# Changing an antibody Fv against a DUF411 domain-containing protein

Target: MINKYLKIAVVMLLSPAFANANEHNHADNHDVTPLELIVYKTPTCGCCKKWITHIEDKGIVAHSKDFRNIGNIKTKYGIKPNYRSCHTAVSRNGFAFEGHIPAKFIQQFLSEEHPNAIGLSVPAMPVGSPGMEVDDRFMPYNVLILFKDGTSKVYAKVKTYEEQF

Starting Fv: VH: QVQLVQSGAEVKKPGASVKVSCKASGYTFFGLLLHWVRQAPGQRLEWMGWIELFEGKTKYSQKFQGRVTITRDTSASTAYMELSSLRSEDTAVYYCAGKPHIEGDSSGFAYWGQGTLVTVSS VL: DIQMTQSPSTLSASVGDRVTITCRASQSIDEYLAWYQQKPGKAPKLLIYDASTLQSGVPSRFSGSGSGTEFTLTISSLQPDDFATYYCQQLDELPYTFGQGTKVEIK

Co-folded model of the target and the binder:
């Protein structure tokens, strides 16, 4: 809900000049502030670095933070062990994005209202997920939405490599 | 759980090289940070180096820099440690050890291979 | 290199005894210390990491404490299975050095 209030405030600034595309016109595309994530990882995680490249290629600004142990970060955001991966990204408004999630689902999730969600997770490191590319191998996987009450459900099913883009 | 299975014992002459293999199973090979540790008879454990298995980056102990090479074969889920210019002091049990990245770099070595005895004698 | 010094080098104890092993680092390593048990002919087994966190599957009679330069492994009630050599290891900076070991002998 905090993210929604910030976006609403920005949208209100658009109203009179309004109608104009980009910068000074009508539609809400006038907000040029890029999405930013803090990405918690260990210093030695190579696949984490490649995932960061993936999200940056899609216009997300990543600020990596290296720690020897990131388990306390996962606990802080309520990410239970069976949903964990090698890195944890956090948006400014406090949503967590665990693992090798395709950037489009992060962007989609943040444009939606999820008052009971922790965020999204791709548990483990499925081969072929963004940053986990190994030759032409691909393991189908689910993107999960995690809820504050400890439950989860499928947010998206990724059946092919191409569906990630 | 991760299983690490190493190649069998070797007998080498001084000046030769040895290459010990470590095959990982039960976990995604690419999610491991893998260390090599040796133990001479009656001596303490000695860290030799590590390899991060996704990109293949390595770090070596200064003591072994120039003699040790750690590599991996991603298609075989196998890492290798090669020690060159062997001396009698290199007689030891050589272990691969590690843990998944999600457990952190500082949380000790949870998984160990069975060890490989390398004997260097003339 | 960070030097790790264990004491005692050898101790003899009876089943049921409380056993304490100490480990000293030559500089602060914060909490980045692990404890291992090793039996003859076998690989080390991780007991404790981050100075005090019990590894999954390790009996609760094992505990660790300390930070900085002084660390302790305690076995609250020694069992026959605990006859082994115990090693500490710092994981603060490379190379990750080990202590010289403490051999626990059952009387």
């Amino acid at each position: 809900m905090i993210n929604k209030y910030l976006k609403i405030a920005v949208v209100m600034l658009l109203s009179p000049a309004f109608a104009n595309a980009n910068e000074h016109n009508h539609a809400d595309n006038h907000d040029v502030t890029p999405l930013e994530l803090i990405v918690y990882k260990t210093p030695t995680c190579g696949c984490c670095k490649k995932w960061i490249t993936h999200i940056e290629d899609k216009g997300i600004v990543a600020h990596s933070k290296d720690f020897r142990n990131i388990g306390n970060i996962k606990t802080k955001y309520g990410i239970k062990p069976n949903y964990r991966s090698c890195h944890t990204a956090v948006s400014r408004n406090g949503f967590a994005f665990e693992g090798h999630i395709p950037a489009k689902f992060i962007q989609q999730f943040l444009s939606e209202e999820h008052p009971n969600a922790i965020g999204l997770s791709v548990p483990a490191m499925p081969v072929g997920s963004p940053g986990m590319e190994v030759d032409d191998r691909f393991m189908p996987y689910n993107v999960l939405i995690l809820f504050k009450d400890g439950t989860s459900k499928v947010y998206a099913k990724v059946k092919t490599y191409e569906e990630q883009f | 759980q991760v299983q690490l299975v190493q190649s069998g014992a070797e007998v080498k002459k001084p000046g030769a090289s040895v290459k010990v293999s470590c095959k990982a199973s039960g976990y995604t090979f690419f999610g491991l940070l893998l260390h090599w540790v040796r133990q001479a008879p009656g001596q303490r454990l000695e860290w030799m180096g590590w390899i991060e298995l996704f990109e293949g980056k390595t770090k070596y102990s200064q003591k072994f820099q120039g003699r040790v090479t750690i590599t991996r074969d991603t298609s075989a889920s196998t890492a290798y440690m090669e020690l060159s210019s062997l001396r009698s002091e290199d007689t030891a049990v050589y272990y691969c050890a590690g843990k998944p990245h999600i457990e952190g770099d500082s949380s000790g070595f949870a998984y160990w291979g069975q060890g490989t005895l390398v004997t260097v004698s003339s | 290199d960070i030097q790790m010094t264990q004491s005692p080098s050898t101790l003899s104890a009876s089943v049921g005894d409380r056993v304490t092993i100490t480990c000293r680092a030559s500089q602060s390593i914060d909490e980045y210390l692990a404890w291992y048990q090793q039996k003859p002919g076998k690989a080390p087994k991780l007991l404790i990491y981050d100075a005090s966190t019990l590894q999954s599957g390790v009996p609760s009679r094992f505990s660790g404490s300390g930070s900085g330069t002084e660390f302790t492994l305690t076995i609250s009630s020694l069992q026959p299975d605990d006859f082994a050599t115990y090693y500490c290891q710092q994981l603060d900076e490379l190379p990750y050095t080990f202590g010289q070991g403490t051999k626990v002998e059952i009387k």

The site spans the target's Thr42 to Cys47 stretch with nearby Lys50, the segment from Arg68 to Lys74, Arg84 to Cys86, and a largely nonpolar patch including Met125, Met132 and Val134. Binder residues carry HC (heavy chain) or LC (light chain); unprefixed residues are the target's. Numbering is sequential along each chain.

All structures and binding outcomes here are computed, not measured. Each variant is built on, and compared with, the best so far, called the working design.

## HC phenylalanine 54 to glycine

This CDR-H2 ring lies against Gly46, Cys47, Lys50 and Met132. What happens without it?

Result: Computed binding goes down sharply, and no reliable pose emerges. Glycine probably leaves a nonpolar surface uncovered.

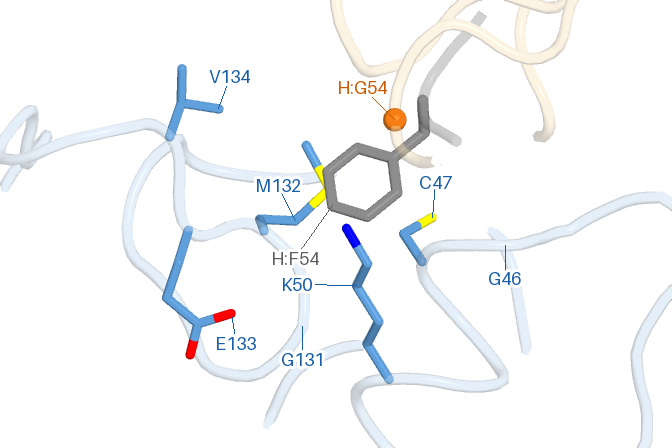
HC phenylalanine 54 to glycine near Cys47, Lys50 and Met132, with the old side chain gray, the new orange and target residues blue. In every panel, a dashed line is a polar contact in that particular model; the text counts only contacts that most of the models share.

## HC aspartate 105 to lysine

In CDR-H3, HC Asp105 touches Thr42, hydrogen-bonds to Thr44 and pairs backbones with Arg68. How does the opposite charge fare?

Result: Computed binding goes far down, leaving the pose uncertain. Lysine cannot accept a side-chain hydrogen bond and may repel Arg68.

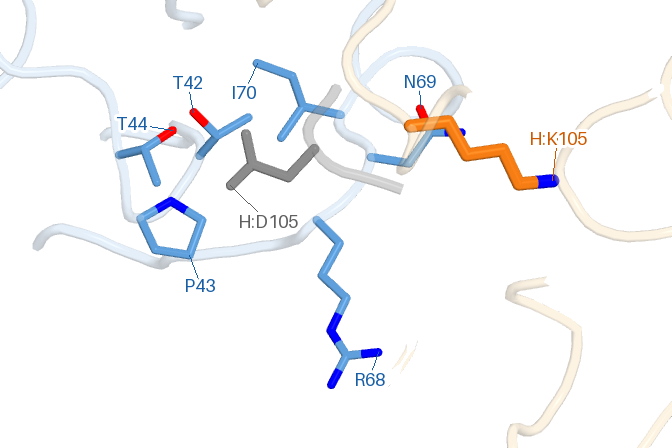
HC aspartate 105 to lysine, overlaid on the earlier pose, near Thr44 and Arg68.

## HC glycine 104 to tryptophan, LC aspartate 92 to threonine

HC Gly104 grazes Thr42, Arg68 and Asn69, while LC Asp92 holds Arg68 through a salt bridge and a backbone hydrogen bond. What do added bulk and lost charge do?

Result: Computed binding goes down, with no dependable pose. Crowding or the missing salt bridge could be responsible.

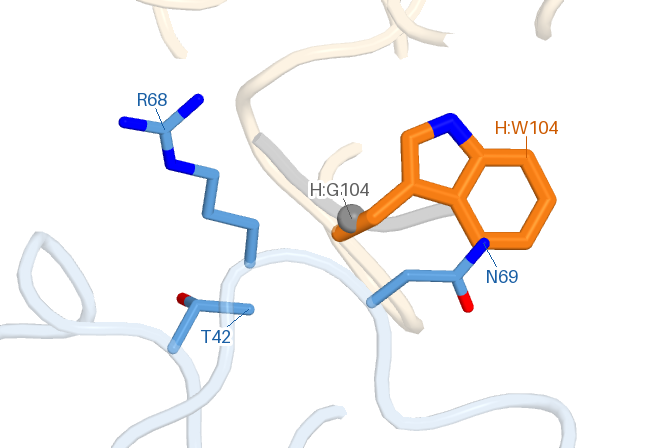
HC glycine 104 to tryptophan beside Thr42, Arg68 and Asn69.

## HC glutamate 55 to aspartate, LC leucine 91 to tyrosine

HC Glu55 rests on Gly46 and Lys50, forming a salt bridge with the latter; LC Leu91 brushes Arg68. How do a shorter acid and a larger neighbor for Arg68 fare?

Result: The model cannot place this variant confidently, and computed binding goes down. Tyrosine may crowd Arg68, though neither change is tested alone.

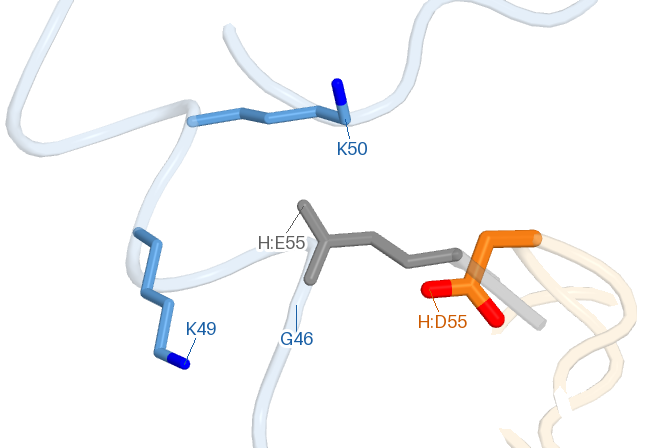
HC glutamate 55 to aspartate near Gly46, Lys49 and Lys50.

## HC lysine 57 to aspartate, HC histidine 101 to methionine

HC Lys57 sits near the like-charged Lys49, and HC His101 lies against Thr44 and Cys45. What follows from replacing both?

Result: Computed binding holds about level. HC Asp57 finds no lasting partner, and HC Met101 only skims Cys45 and Cys47. Relieved repulsion might offset looser packing.

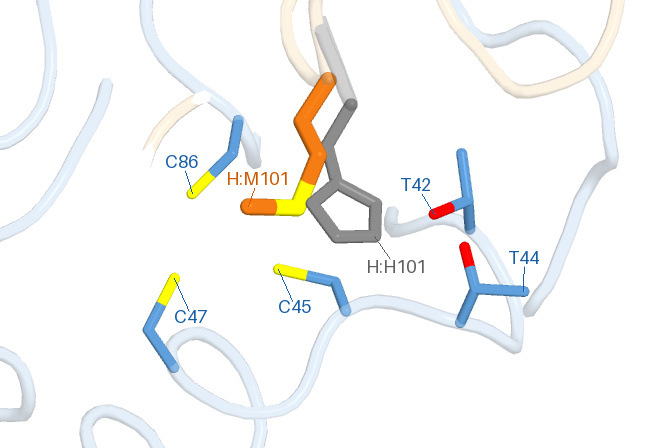
HC histidine 101 to methionine near Thr44, Cys45 and Cys47.

## HC isoleucine 102 to leucine

This CDR-H3 residue leans on Ser85 and Cys86. Does moving its branch matter?

Result: Computed binding is essentially unchanged. Leucine contacts Ser85 and Met125, and its backbone hydrogen-bonds to Lys74. Neighbors gain contacts too, without evident benefit.

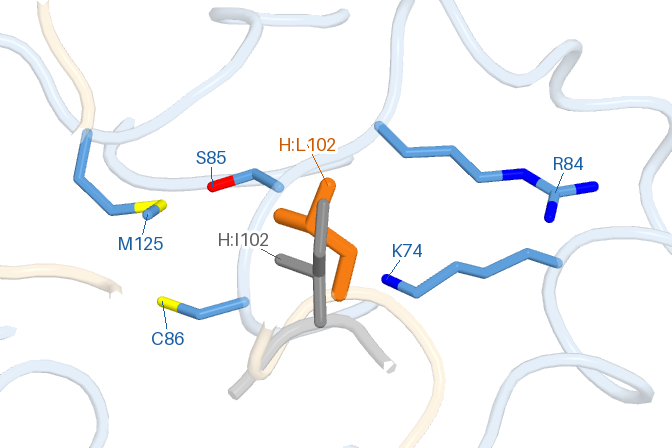
HC isoleucine 102 to leucine near Lys74, Ser85, Cys86 and Met125.

## LC aspartate 50 to glutamate

LC Asp50, in CDR-L2, hydrogen-bonds to Asn69. What does extra length do?

Result: Computed binding stays about the same. Glutamate keeps the bond and adds packing on Asn69, so either acid seems to serve.

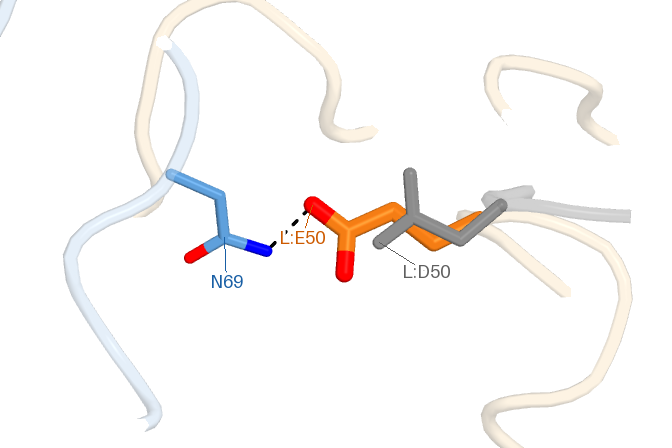
LC aspartate 50 to glutamate beside Asn69.

## HC glycine 104 to alanine, LC leucine 91 to methionine

Both residues lightly touch Arg68, and the glycine also skirts Thr42 and Asn69. How do these milder replacements fare?

Result: Computed binding goes down, although the backbone of LC Met91 hydrogen-bonds to Arg68. HC Ala104 just reaches Asn69. The contacts do not explain the loss; the loop may need glycine's flexibility.

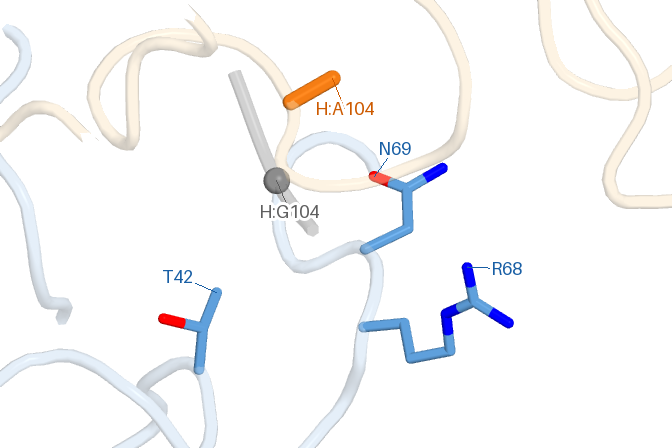
HC glycine 104 to alanine near Thr42, Arg68 and Asn69.

## HC glycine 31 to glutamine, LC aspartate 92 to glutamate

HC Gly31 hardly reaches Met125, while LC Asp92 pairs with Arg68. What comes of lengthening both?

Result: There is no clear shift in computed binding. HC Gln31 settles against Met125, and LC Glu92 preserves the salt bridge and backbone bond, so the interface appears to tolerate both.

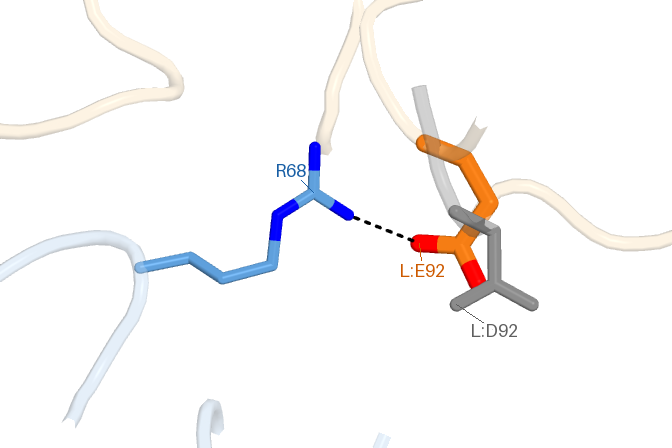
LC aspartate 92 to glutamate beside Arg68.

## HC glutamate 55 to glycine, HC histidine 101 to methionine

The glutamate contacts Gly46 and Lys50, the histidine Thr44 and Cys45. What is the net effect?

Result: Computed binding remains about level. HC Gly55 loses contact, HC Met101 rests on Cys45, and HC Phe54 gains Val134. The Lys50 salt bridge looks dispensable.

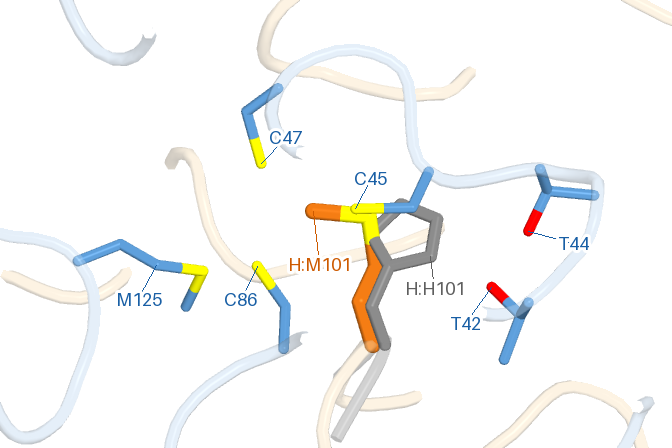
HC histidine 101 to methionine near Thr44, Cys45 and Cys86.

## HC isoleucine 102 to serine

The isoleucine sits against Ser85 and Cys86. How does a small, polar residue compare?

Result: Computed binding goes up, and this variant becomes the working design. Serine lightly touches Ile70, Gly71, Lys74, Ser85 and Cys86. Since leucine made no difference, smaller size or polarity may help the loop settle.

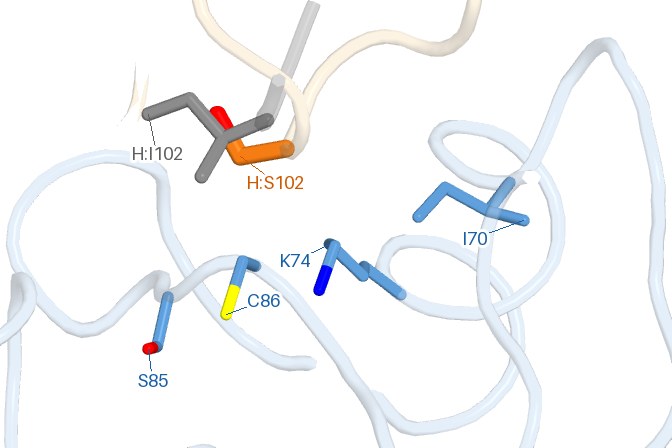
HC isoleucine 102 to serine among Ile70, Lys74, Ser85 and Cys86.

## HC serine 106 to alanine, LC glutamate 31 to aspartate

HC Ser106 now only grazes Arg68 and Asn69, and LC Glu31 has no lasting target contact. What does trimming both do?

Result: Computed binding goes up, and both changes join the working design. HC Ala106 packs against Arg68 and pairs backbones with it; LC Asp31 stays uninvolved. Hydrogen bonds appear from HC Glu103 to Ile70, HC Ser107 to Asn69 and LC Tyr96 to Arg68, while Arg68 loses its LC Asp92 salt bridge and LC Tyr32 packing. Closer seating of CDR-H3 is plausible, though neither change is isolated.

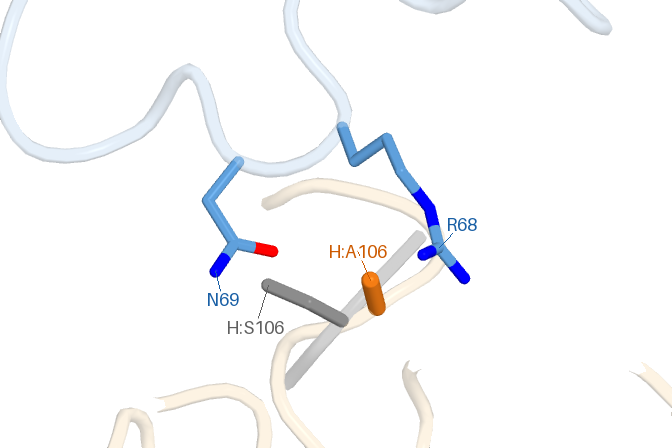
HC serine 106 to alanine beside Arg68 and Asn69.

## HC glutamate 52 to asparagine, HC alanine 106 to serine

HC Glu52 brushes Thr44 and Gly46, while HC Ala106 fits against Arg68. What happens with an amide at the first and serine back at the second?

Result: Computed binding goes down steeply. HC Asn52 loses contact, and HC Ser106 gives up the backbone pairing. HC Trp50 leaves Thr44 and HC Phe54 leaves Lys50. Although the LC Asp92 salt bridge returns, both loops appear to loosen.

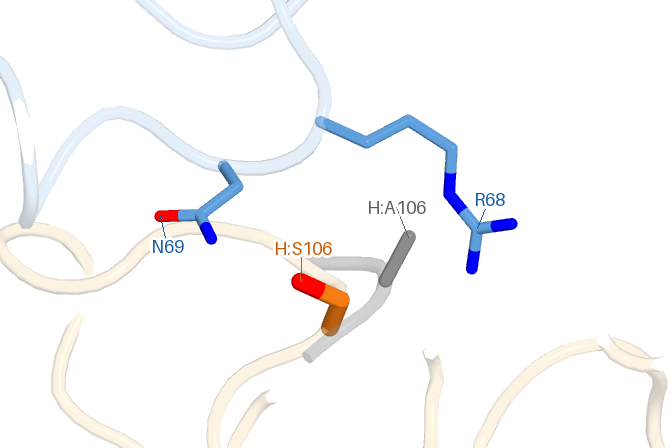
HC alanine 106 to serine beside Arg68 and Asn69.

## HC glycine 104 to alanine, LC tyrosine 32 to aspartate

Both lightly touch Arg68 and Asn69, and the glycine also borders Thr42 and Ile70. How do a methyl group and another acid fare here?

Result: Computed binding goes down by a wide margin. HC Ala104 presses on Asn69, and LC Asp32 and LC Asp92 both form salt bridges with Arg68. However, the hydrogen bonds from HC Ser107 and LC Tyr96 disappear, suggesting that charge pairing cannot make up for a disturbed fit.

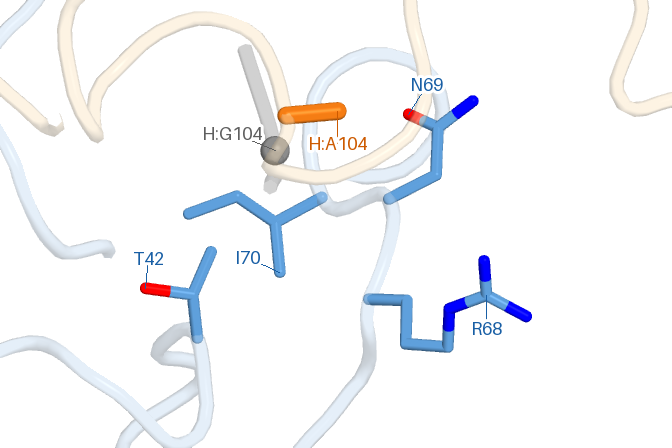
HC glycine 104 to alanine near Thr42, Arg68, Asn69 and Ile70.

## HC glutamate 55 to aspartate, HC lysine 99 to valine

HC Glu55 now rests only on Gly46, and HC Lys99, at the base of CDR-H3, has no stable target contact. What follows from shortening both?

Result: Computed binding goes up greatly, and both changes enter the working design. HC Asp55 skims Gly46, and HC Val99 makes no lasting contact. HC Phe54 gains packing on Gly46, and LC Tyr32 on Arg68. These shifts hardly explain so large a gain. Valine may support the loop's shape, but its share is unknown, and the aspartate earlier accompanied a predicted loss.

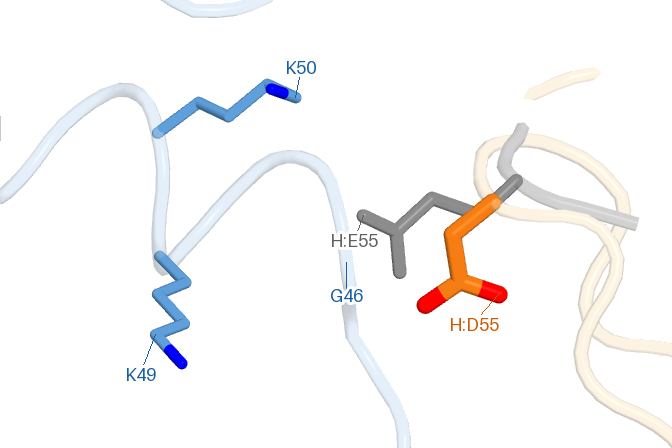
HC glutamate 55 to aspartate near Gly46, Lys49 and Lys50.

## HC glycine 31 to arginine, HC phenylalanine 54 to leucine

HC Gly31 lies at the edge of Met125, and HC Phe54 covers Gly46, Cys47, Lys50 and Met132. What do a long cation and a smaller nonpolar side chain do?

Result: Computed binding goes down heavily, and the pose shifts. HC Arg31 meets Ala124, while HC Leu54 only grazes Met125 and Met132. HC Tyr27 loses Met139, and HC Phe30 loses Val127 and Met132. Together with the glycine result at HC 54, this suggests the ring is an anchor, though arginine may contribute to the loss.

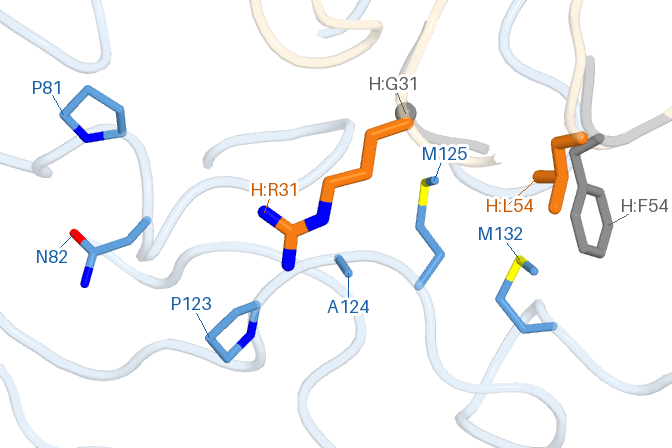
HC phenylalanine 54 to leucine and HC glycine 31 to arginine near Ala124, Met125 and Met132, with the old binder overlaid on the new pose.

## What the predictions favor

The best design carries HC Asp55, HC Val99, HC Ser102, HC Ala106 and LC Asp31. Its computed binding is far above that of the start, with a confidently modelled interface.

Final Fv: VH: QVQLVQSGAEVKKPGASVKVSCKASGYTFFGLLLHWVRQAPGQRLEWMGWIELFDGKTKYSQKFQGRVTITRDTSASTAYMELSSLRSEDTAVYYCAGVPHSEGDASGFAYWGQGTLVTVSS VL: DIQMTQSPSTLSASVGDRVTITCRASQSIDDYLAWYQQKPGKAPKLLIYDASTLQSGVPSRFSGSGSGTEFTLTISSLQPDDFATYYCQQLDELPYTFGQGTKVEIK

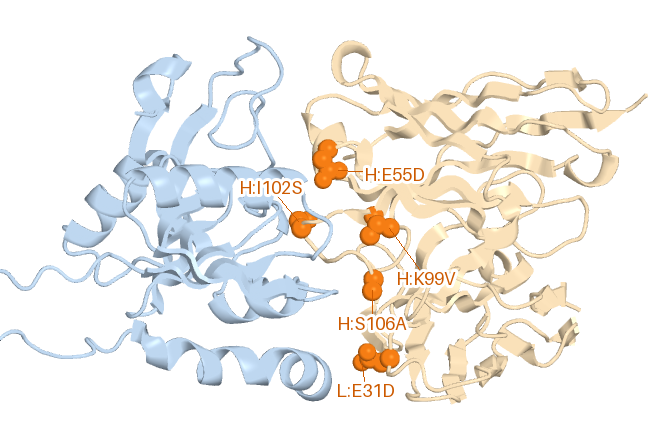
The final complex, with the target pale blue, the binder pale orange and changed side chains as orange spheres.

The predictions favor aromatic cover: HC Phe54 over Gly46, Cys47, Lys50 and Met132, with HC Tyr27 and HC Phe30 on the adjoining nonpolar patch. Thr44 is met by HC Trp50, HC Glu52 and HC His101, and by an acid at HC 105 that also pairs with Arg68.

Along Arg68 to Gly71, they favor small CDR-H3 residues that allow backbone hydrogen bonds: serine at HC 102, glycine at HC 104 and alanine at HC 106. HC Glu103 reaches Arg84, an acid at LC 50 bonds to Asn69, and LC Tyr32 and LC Tyr96 contact Arg68. Valine at HC 99 with aspartate at HC 55 is favored as a pair.

They argue against shrinking HC Phe54, placing a positive charge at HC 105, or trading close fit for more salt bridges. Replacing HC Gly104 or LC Leu91 also looks unfavorable, though each was only changed alongside another residue.